# Fitting a minibinder around an isoleucine

An isoleucine sits on a helix of a putative Fis-like DNA-binding protein, offering a branched, oily side chain between a glutamate and an arginine. That protein is the target of an 82-residue minibinder.

Target sequence: MYTQTHHGLNTEQPTPTTEMGTHRPPRLDVCLEKALSRYFAELDGHAPNELYRRVLDQVEPPLLETVMIYTRGNQSRASEILGISRGTLRTKLKRYNMA

Starting binder sequence: SDLEEAEAAFDKALYLLQNPDLTFEEIDEVKQAWLNVLGEKYVRALAEGSEEGQRKIRAFRRMFRQVMQAYREAMARKRAQQ

Structure prediction before any mutation:
């Protein structure tokens, strides 16, 4: 489940606070917490299911696409940047139709 | 603009990947040439750190997905010609 409409959804620049600094991009963990809150709020009486996969399917495509574009398709370099094996990277790329 | 140039390169890559006469090596070269163009523009969009940069990033990711799909289809068609 994805709830963030824009990076700049809240673009105000308040004075620095360590948790919600508006001079800084939203922290990834804060974005995830908001997305999870929305998911649980929208269950409408249904049990949550497959949550780990749901989160990965929101996060992995932009992560993999960014690194693959950055490395101009070089899987060896991409796997080094990501800190995963080439085999693991290839499996993830096939899952998302990127290889 | 970077977006217009990426769109032109995207259209060209898709057009070239439809050619059934390309060899396996040529299909790969089309993909690689396009990724080189896109990579340059993607790095610039990342560095902008702005809403406009984010819009370009989303467009570039869509183009990336579509060219990679066309590439896979071209490779599959070529393998089927054996």
């Amino acid at each position: 489940m994805y709830t963030q409409t824009h990076h700049g959804l809240n673009t105000e620049q308040p004075t620095p606070t360590t948790e919600m600094g508006t001079h800084r991009p939203p922290r990834l963990d804060v974005c995830l917490e908001k997305a999870l809150s929305r998911y649980f709020a929208e269950l409408d009486g249904h049990a949550p299911n497959e949550l780990y996969r749901r989160v990965l399917d929101q996060v992995e495509p932009p992560l993999l696409e960014t690194v693959m574009i950055y490395t101009r398709g070089n899987q060896s370099r991409a796997s080094e940047i990501l800190g995963i094996s080439r085999g693991t990277l290839r499996t993830k790329l096939k899952r998302y139709n990127m290889a | 603009s970077d977006l217009e140039e990426a769109e032109a390169a995207f259209d060209k890559a898709l057009y070239l990947l439809q050619n059934p006469d390309l060899t396996f090596e040529e299909i790969d070269e089309v993909k690689q040439a396009w990724l080189n163009v896109l990579g340059e523009k993607y790095v610039r969009a990342l560095a902008e750190g702005s809403e406009e940069g984010q819009r370009k990033i989303r467009a570039f990711r869509r183009m990336f997905r579509q060219v990679m799909q066309a590439y896979r289809e071209a490779m599959a068609r070529k393998r089927a010609q054996q």

Every structure and every verdict on binding here comes from computation, not experiment.

The isoleucine is the target's I69. At the start, binder helix 2 lies against it and the neighbouring T66, Y70 and R72. Binder helix 3 also touches I69, along with the target's P62, E65 and tail residues N97 and A99. Each variant edits the working design, the best binder so far, and is compared with it.

## The flanks of the target's I69

What do N36→Y and L38→F do together on binder helix 2?

Prediction: a large loss. F38 rests on the target's I69 as the leucine does, and position 36 only grazes the target's R72 either way. The binder's Q32, however, loses its hydrogen bond to the R72 backbone. The added bulk may shift the helix, though neither edit can be blamed alone.

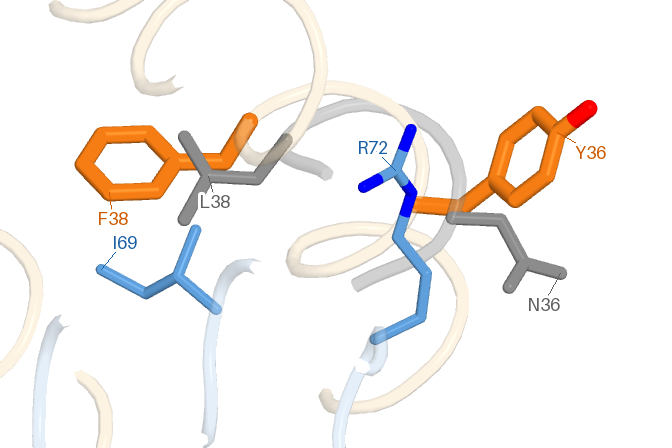
L38→F and N36→Y beside the target's I69 and R72, with old side chains in gray, new ones in orange and target residues in blue. In every panel, a dashed line is a polar contact in that particular model; a bond that most other predictions lack is treated as absent in the text.

How does Q32→Y on helix 2 fare alongside F64→W on helix 3?

Prediction: strongly deleterious. Tyrosine gives up glutamine's hydrogen bond to the target's R72 backbone and hardly reaches that residue. Tryptophan keeps phenylalanine's contacts with the target's E65 and I69 and adds M98. The missing bond, the larger ring or both could be responsible.

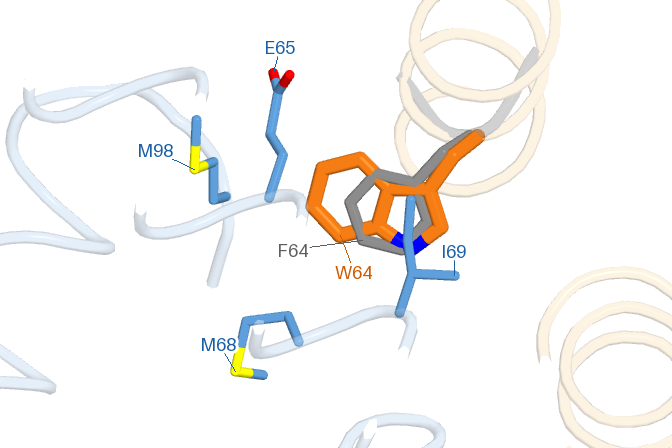
F64→W with the target's E65, M68, I69 and M98, the old binder laid onto the new pose.

What about F64→Y by itself?

Prediction: neutral. Tyrosine lies against the target's E65 and I69 just as phenylalanine does, suggesting that the shared ring does the work and the hydroxyl adds little. The working design keeps F64.

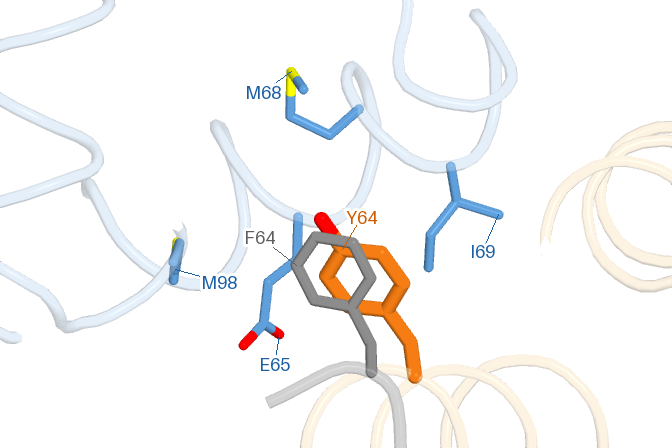
F64→Y among the target's E65, M68, I69 and M98.

What happens with Y42→L on helix 2 and R72→N on helix 3?

Prediction: a gain, and both edits enter the working design. Leucine forgoes tyrosine's hydrogen bond to the target's T66, but still covers T66 and I69 and now meets Y70. Asparagine keeps the hydrogen bond to the target's N97 backbone while shedding arginine's packing against N97 and A99. The binder's F64 and M68 also gain contact with the target's M98. Shorter side chains may let the surfaces settle together, but the credit belongs to the pair.

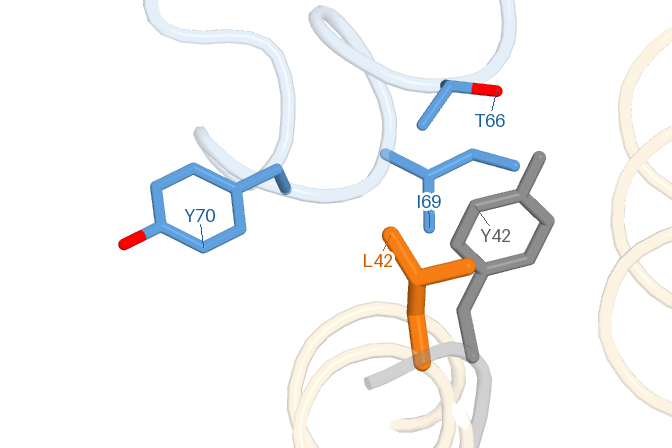
Y42→L against the target's T66, I69 and Y70.

## Helix 3, the target's E65 and its tail

Does F60→Y make a difference?

Prediction: the effect is positive, and Y60 is carried forward. Either ring only brushes the target's I69, so the contacts do not explain the gain.

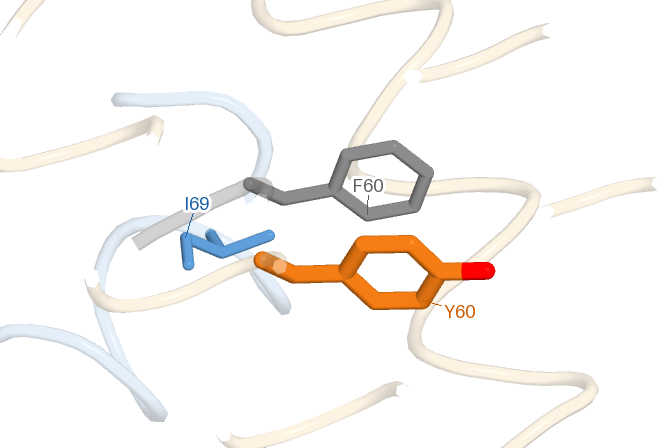
F60→Y near the target's I69.

What does Q54→M do, earlier along the same helix?

Prediction: neither gain nor loss, so Q54 stays. Glutamine skims the target's P25, while methionine finds no lasting partner. Elsewhere, a hydrogen bond that the binder's N72 now makes to the target's N97 side chain disappears, apparently at little cost.

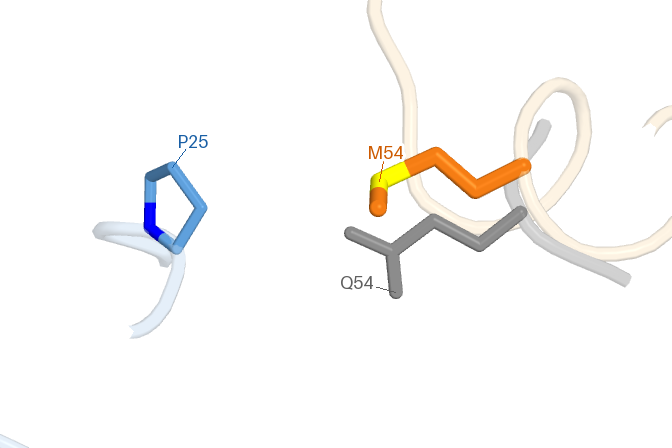
Q54→M near the target's P25.

How does the interface respond to F64→R?

Prediction: the effect is strongly negative. In the working design, phenylalanine nestles among the target's E65, M68, I69 and M98. Arginine packs only against I69, though it hydrogen bonds to the M98 backbone. The binder's M68 also loses the target's M98, and N72 loses its hydrogen bonds to the target's N97. A flexible, charged side chain seems a poor substitute for a ring in this largely nonpolar patch.

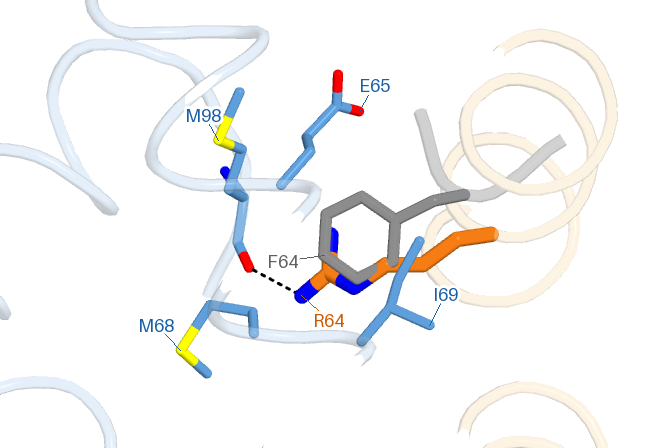
F64→R among the target's E65, M68, I69 and M98.

What comes of pairing R61→V with N72→Q?

Prediction: a large loss. The variant cannot be placed reliably on the target, so its contacts are unknown. Before the edits, R61 lies against the target's P62 and forms a salt bridge with E65, while N72 hydrogen bonds to the target's N97. Valine cannot supply that charge pairing, a plausible cause, although the longer glutamine may contribute.

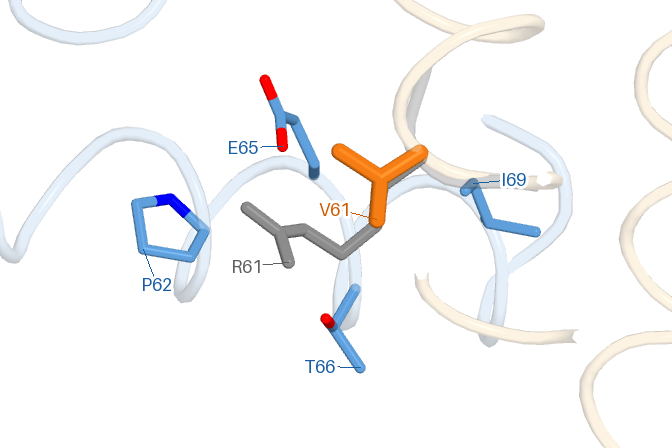
R61→V with the target's P62, E65, T66 and I69, the variant laid onto the earlier design's pose.

What if the binder's M68→G removes a side chain altogether?

Prediction: neutral, and the methionine stays. Glycine gives up the contact with the target's M98, and the binder's N72 loses its bond to the target's N97 side chain. Both interactions appear dispensable here.

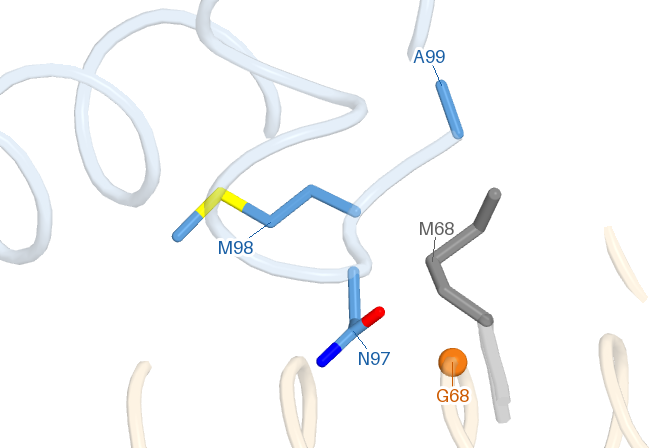
The binder's M68→G beside the target's N97, M98 and A99.

How does F64→W behave as a single edit?

Prediction: deleterious. Tryptophan meets the same target residues as phenylalanine: E65, M68, I69 and M98. The binder's M68 loses its M98 contact and N72 its bond to the N97 side chain, but the neutral M68→G variant loses those too. A likelier explanation is that the double ring fits this patch less comfortably.

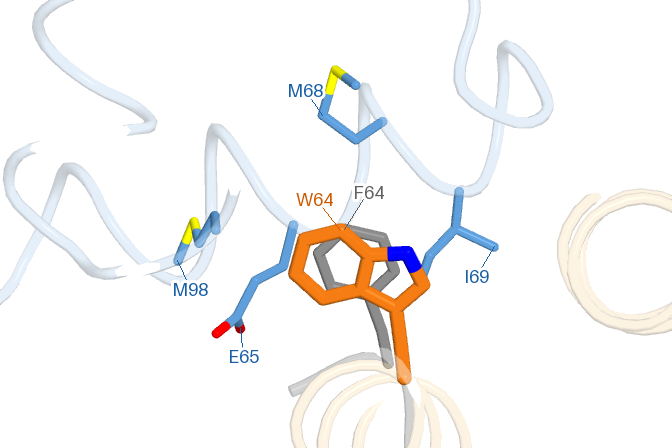
F64→W among the target's E65, M68, I69 and M98.

## Along the target, from P62 to the R72 loop

What does L38→A do on helix 2?

Prediction: beneficial, so A38 joins the working design. Leucine presses against the target's I69, whereas alanine scarcely reaches it. Since the binder's L42 and F64 already cover I69, a smaller neighbour may relieve crowding. That reading also fits the loss in the variant carrying the bulkier F38.

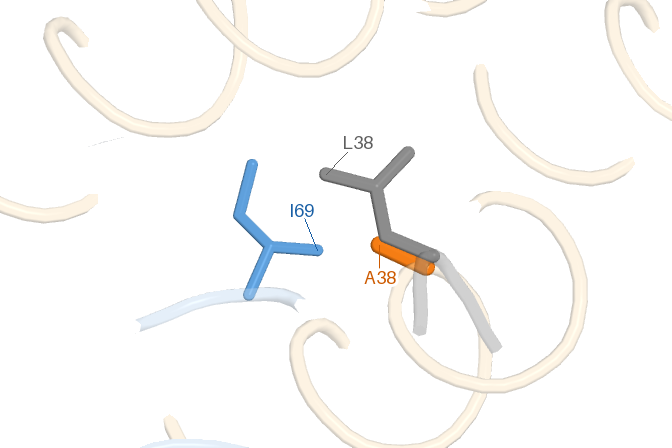
L38→A beside the target's I69.

Does adding a negative charge with N36→D matter?

Prediction: the effect is neutral, and N36 remains. Aspartate could in principle pair with the target's R72, but like asparagine it makes only glancing contact. The binder's N72 again loses its bond to the target's N97 side chain.

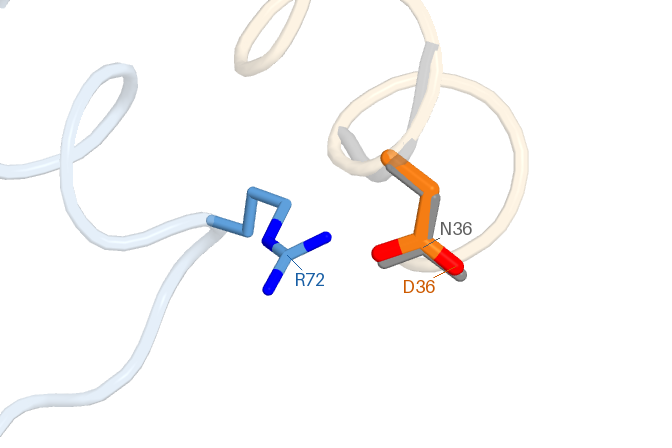
N36→D near the target's R72.

What follows from R61→L on helix 3?

Prediction: strongly deleterious. Arginine's packing against the target's P62 and E65 and its salt bridge to E65 give way to a complex with no dependable arrangement. This time the edit stands alone, so position 61 clearly matters to the prediction. Leucine and valine both lack arginine's reach and charge, which probably help locate helix 3.

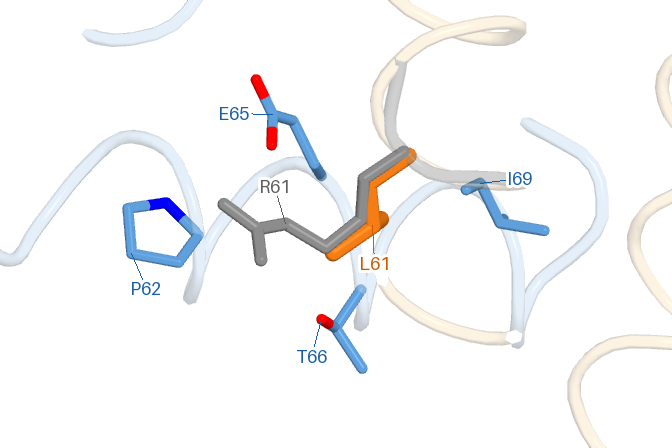
R61→L with the target's P62, E65, T66 and I69, the variant laid onto the earlier design's pose.

How do Q32→T and L35→E play out on helix 2?

Prediction: a loss. Threonine, shorter than glutamine, drops the hydrogen bond to the target's R72 backbone and has no stable contact. Glutamate lies against R72 as leucine does, without forming a salt bridge. The missing hydrogen bond is a reasonable suspect, but the edits are not separated.

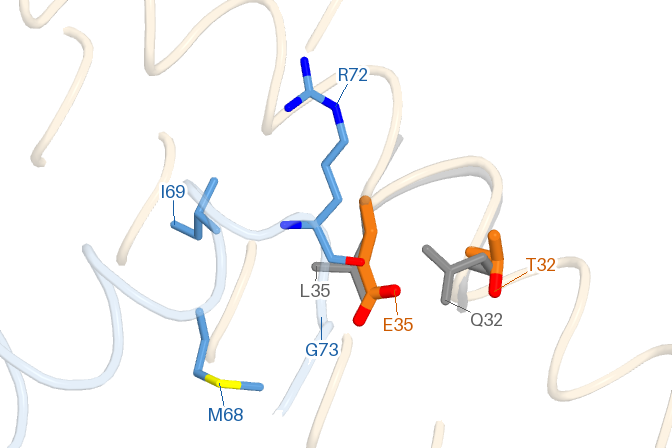
L35→E and Q32→T with the target's M68, I69, R72 and G73.

## Around the rim: the target's tail and Y70

What is the effect of R65→G with N72→Y on helix 3?

Prediction: the effect is negative. Glycine removes arginine's packing and salt bridge with the target's E65. Tyrosine trades asparagine's hydrogen bonds to the target's N97 for a faint touch on A99. Either change could matter, and glycine may also loosen the helix.

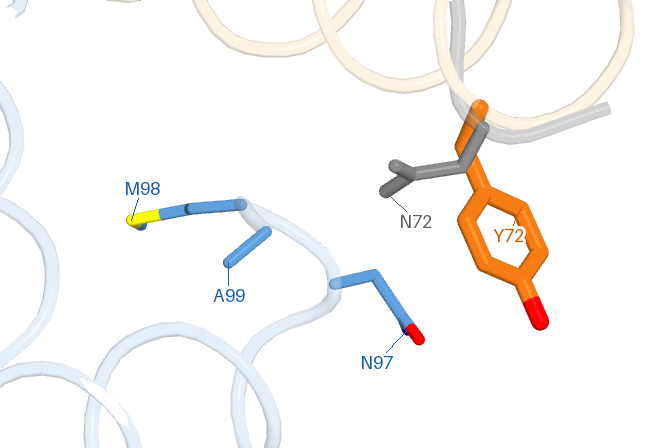
N72→Y beside the target's N97, M98 and A99.

Where do L35→R and G39→Y on helix 2 lead?

Prediction: a large loss. Position 35 moves from the target's R72 to G73. Glycine 39 only skirts the target's I69 and R72, whereas tyrosine leans on Y70 and R72. The ring may crowd a close approach between the chains, and the new arginine may be repelled by the target's R72, but this variant cannot tell those causes apart.

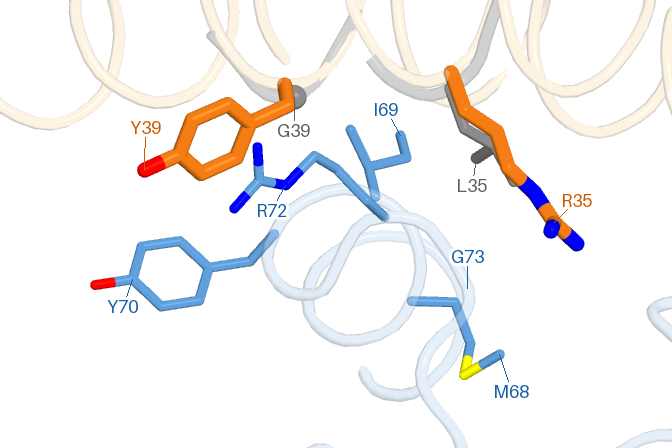
L35→R and G39→Y with the target's M68, I69, Y70, R72 and G73.

What happens when L42→Q makes this helix 2 position polar?

Prediction: neutral, so leucine stays. Glutamine keeps the packing against the target's T66 and I69 and adds a hydrogen bond to the T66 backbone. Both it and the binder's L46 lose contact with the target's Y70. The new bond may roughly offset the lost packing.

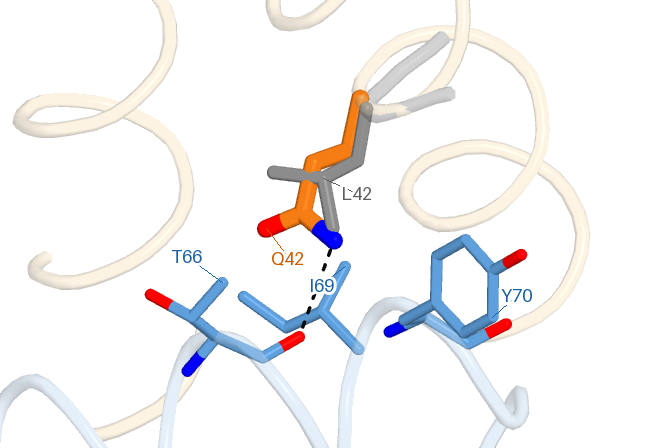
L42→Q against the target's T66, I69 and Y70.

## The whole interface

The best design overall carries L38→A, Y42→L, F60→Y and R72→N, for a large predicted gain over the start, and its interface is modelled with confidence.

Final binder sequence: SDLEEAEAAFDKALYLLQNPDLTFEEIDEVKQAWLNVAGEKLVRALAEGSEEGQRKIRAYRRMFRQVMQAYNEAMARKRAQQ

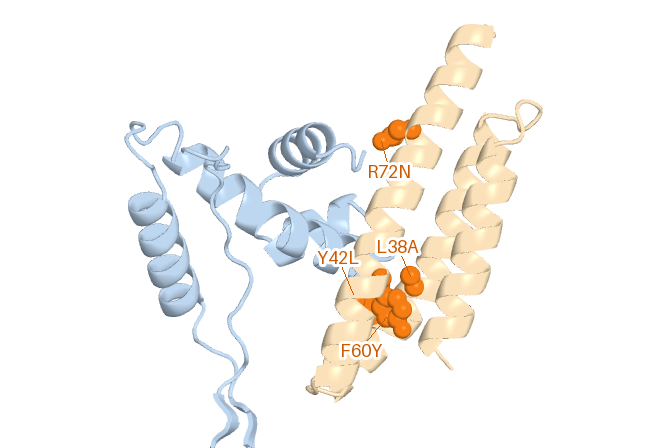
The final complex, with the target in pale blue, the binder in pale orange and side chains that differ from the start as orange spheres.

On helix 3, the predictions favor a long, positive side chain at binder position 61, where arginine pairs with the target's E65, and a single aromatic ring at 64, facing the target's I69 and M98. The binder's R65 adds a salt bridge to E65 and its N72 bonds to the target's N97 backbone, though the support for both comes from paired edits.

On helix 2, they favor a small residue at 38 and a medium one at 42, either leucine or glutamine, over the target's T66 and I69. Paired edits also argue for keeping the binder's Q32 and L35 against the target's R72, with glycine at 39. At the margins, tyrosine is preferred to phenylalanine at 60 for unclear reasons, while positions 36, 54 and 68 each tolerate a substitution.

The predictions disfavor aliphatic replacements for the binder's R61, arginine or tryptophan at 64, and combinations that add bulky rings to helix 2 beside the target's I69 and R72.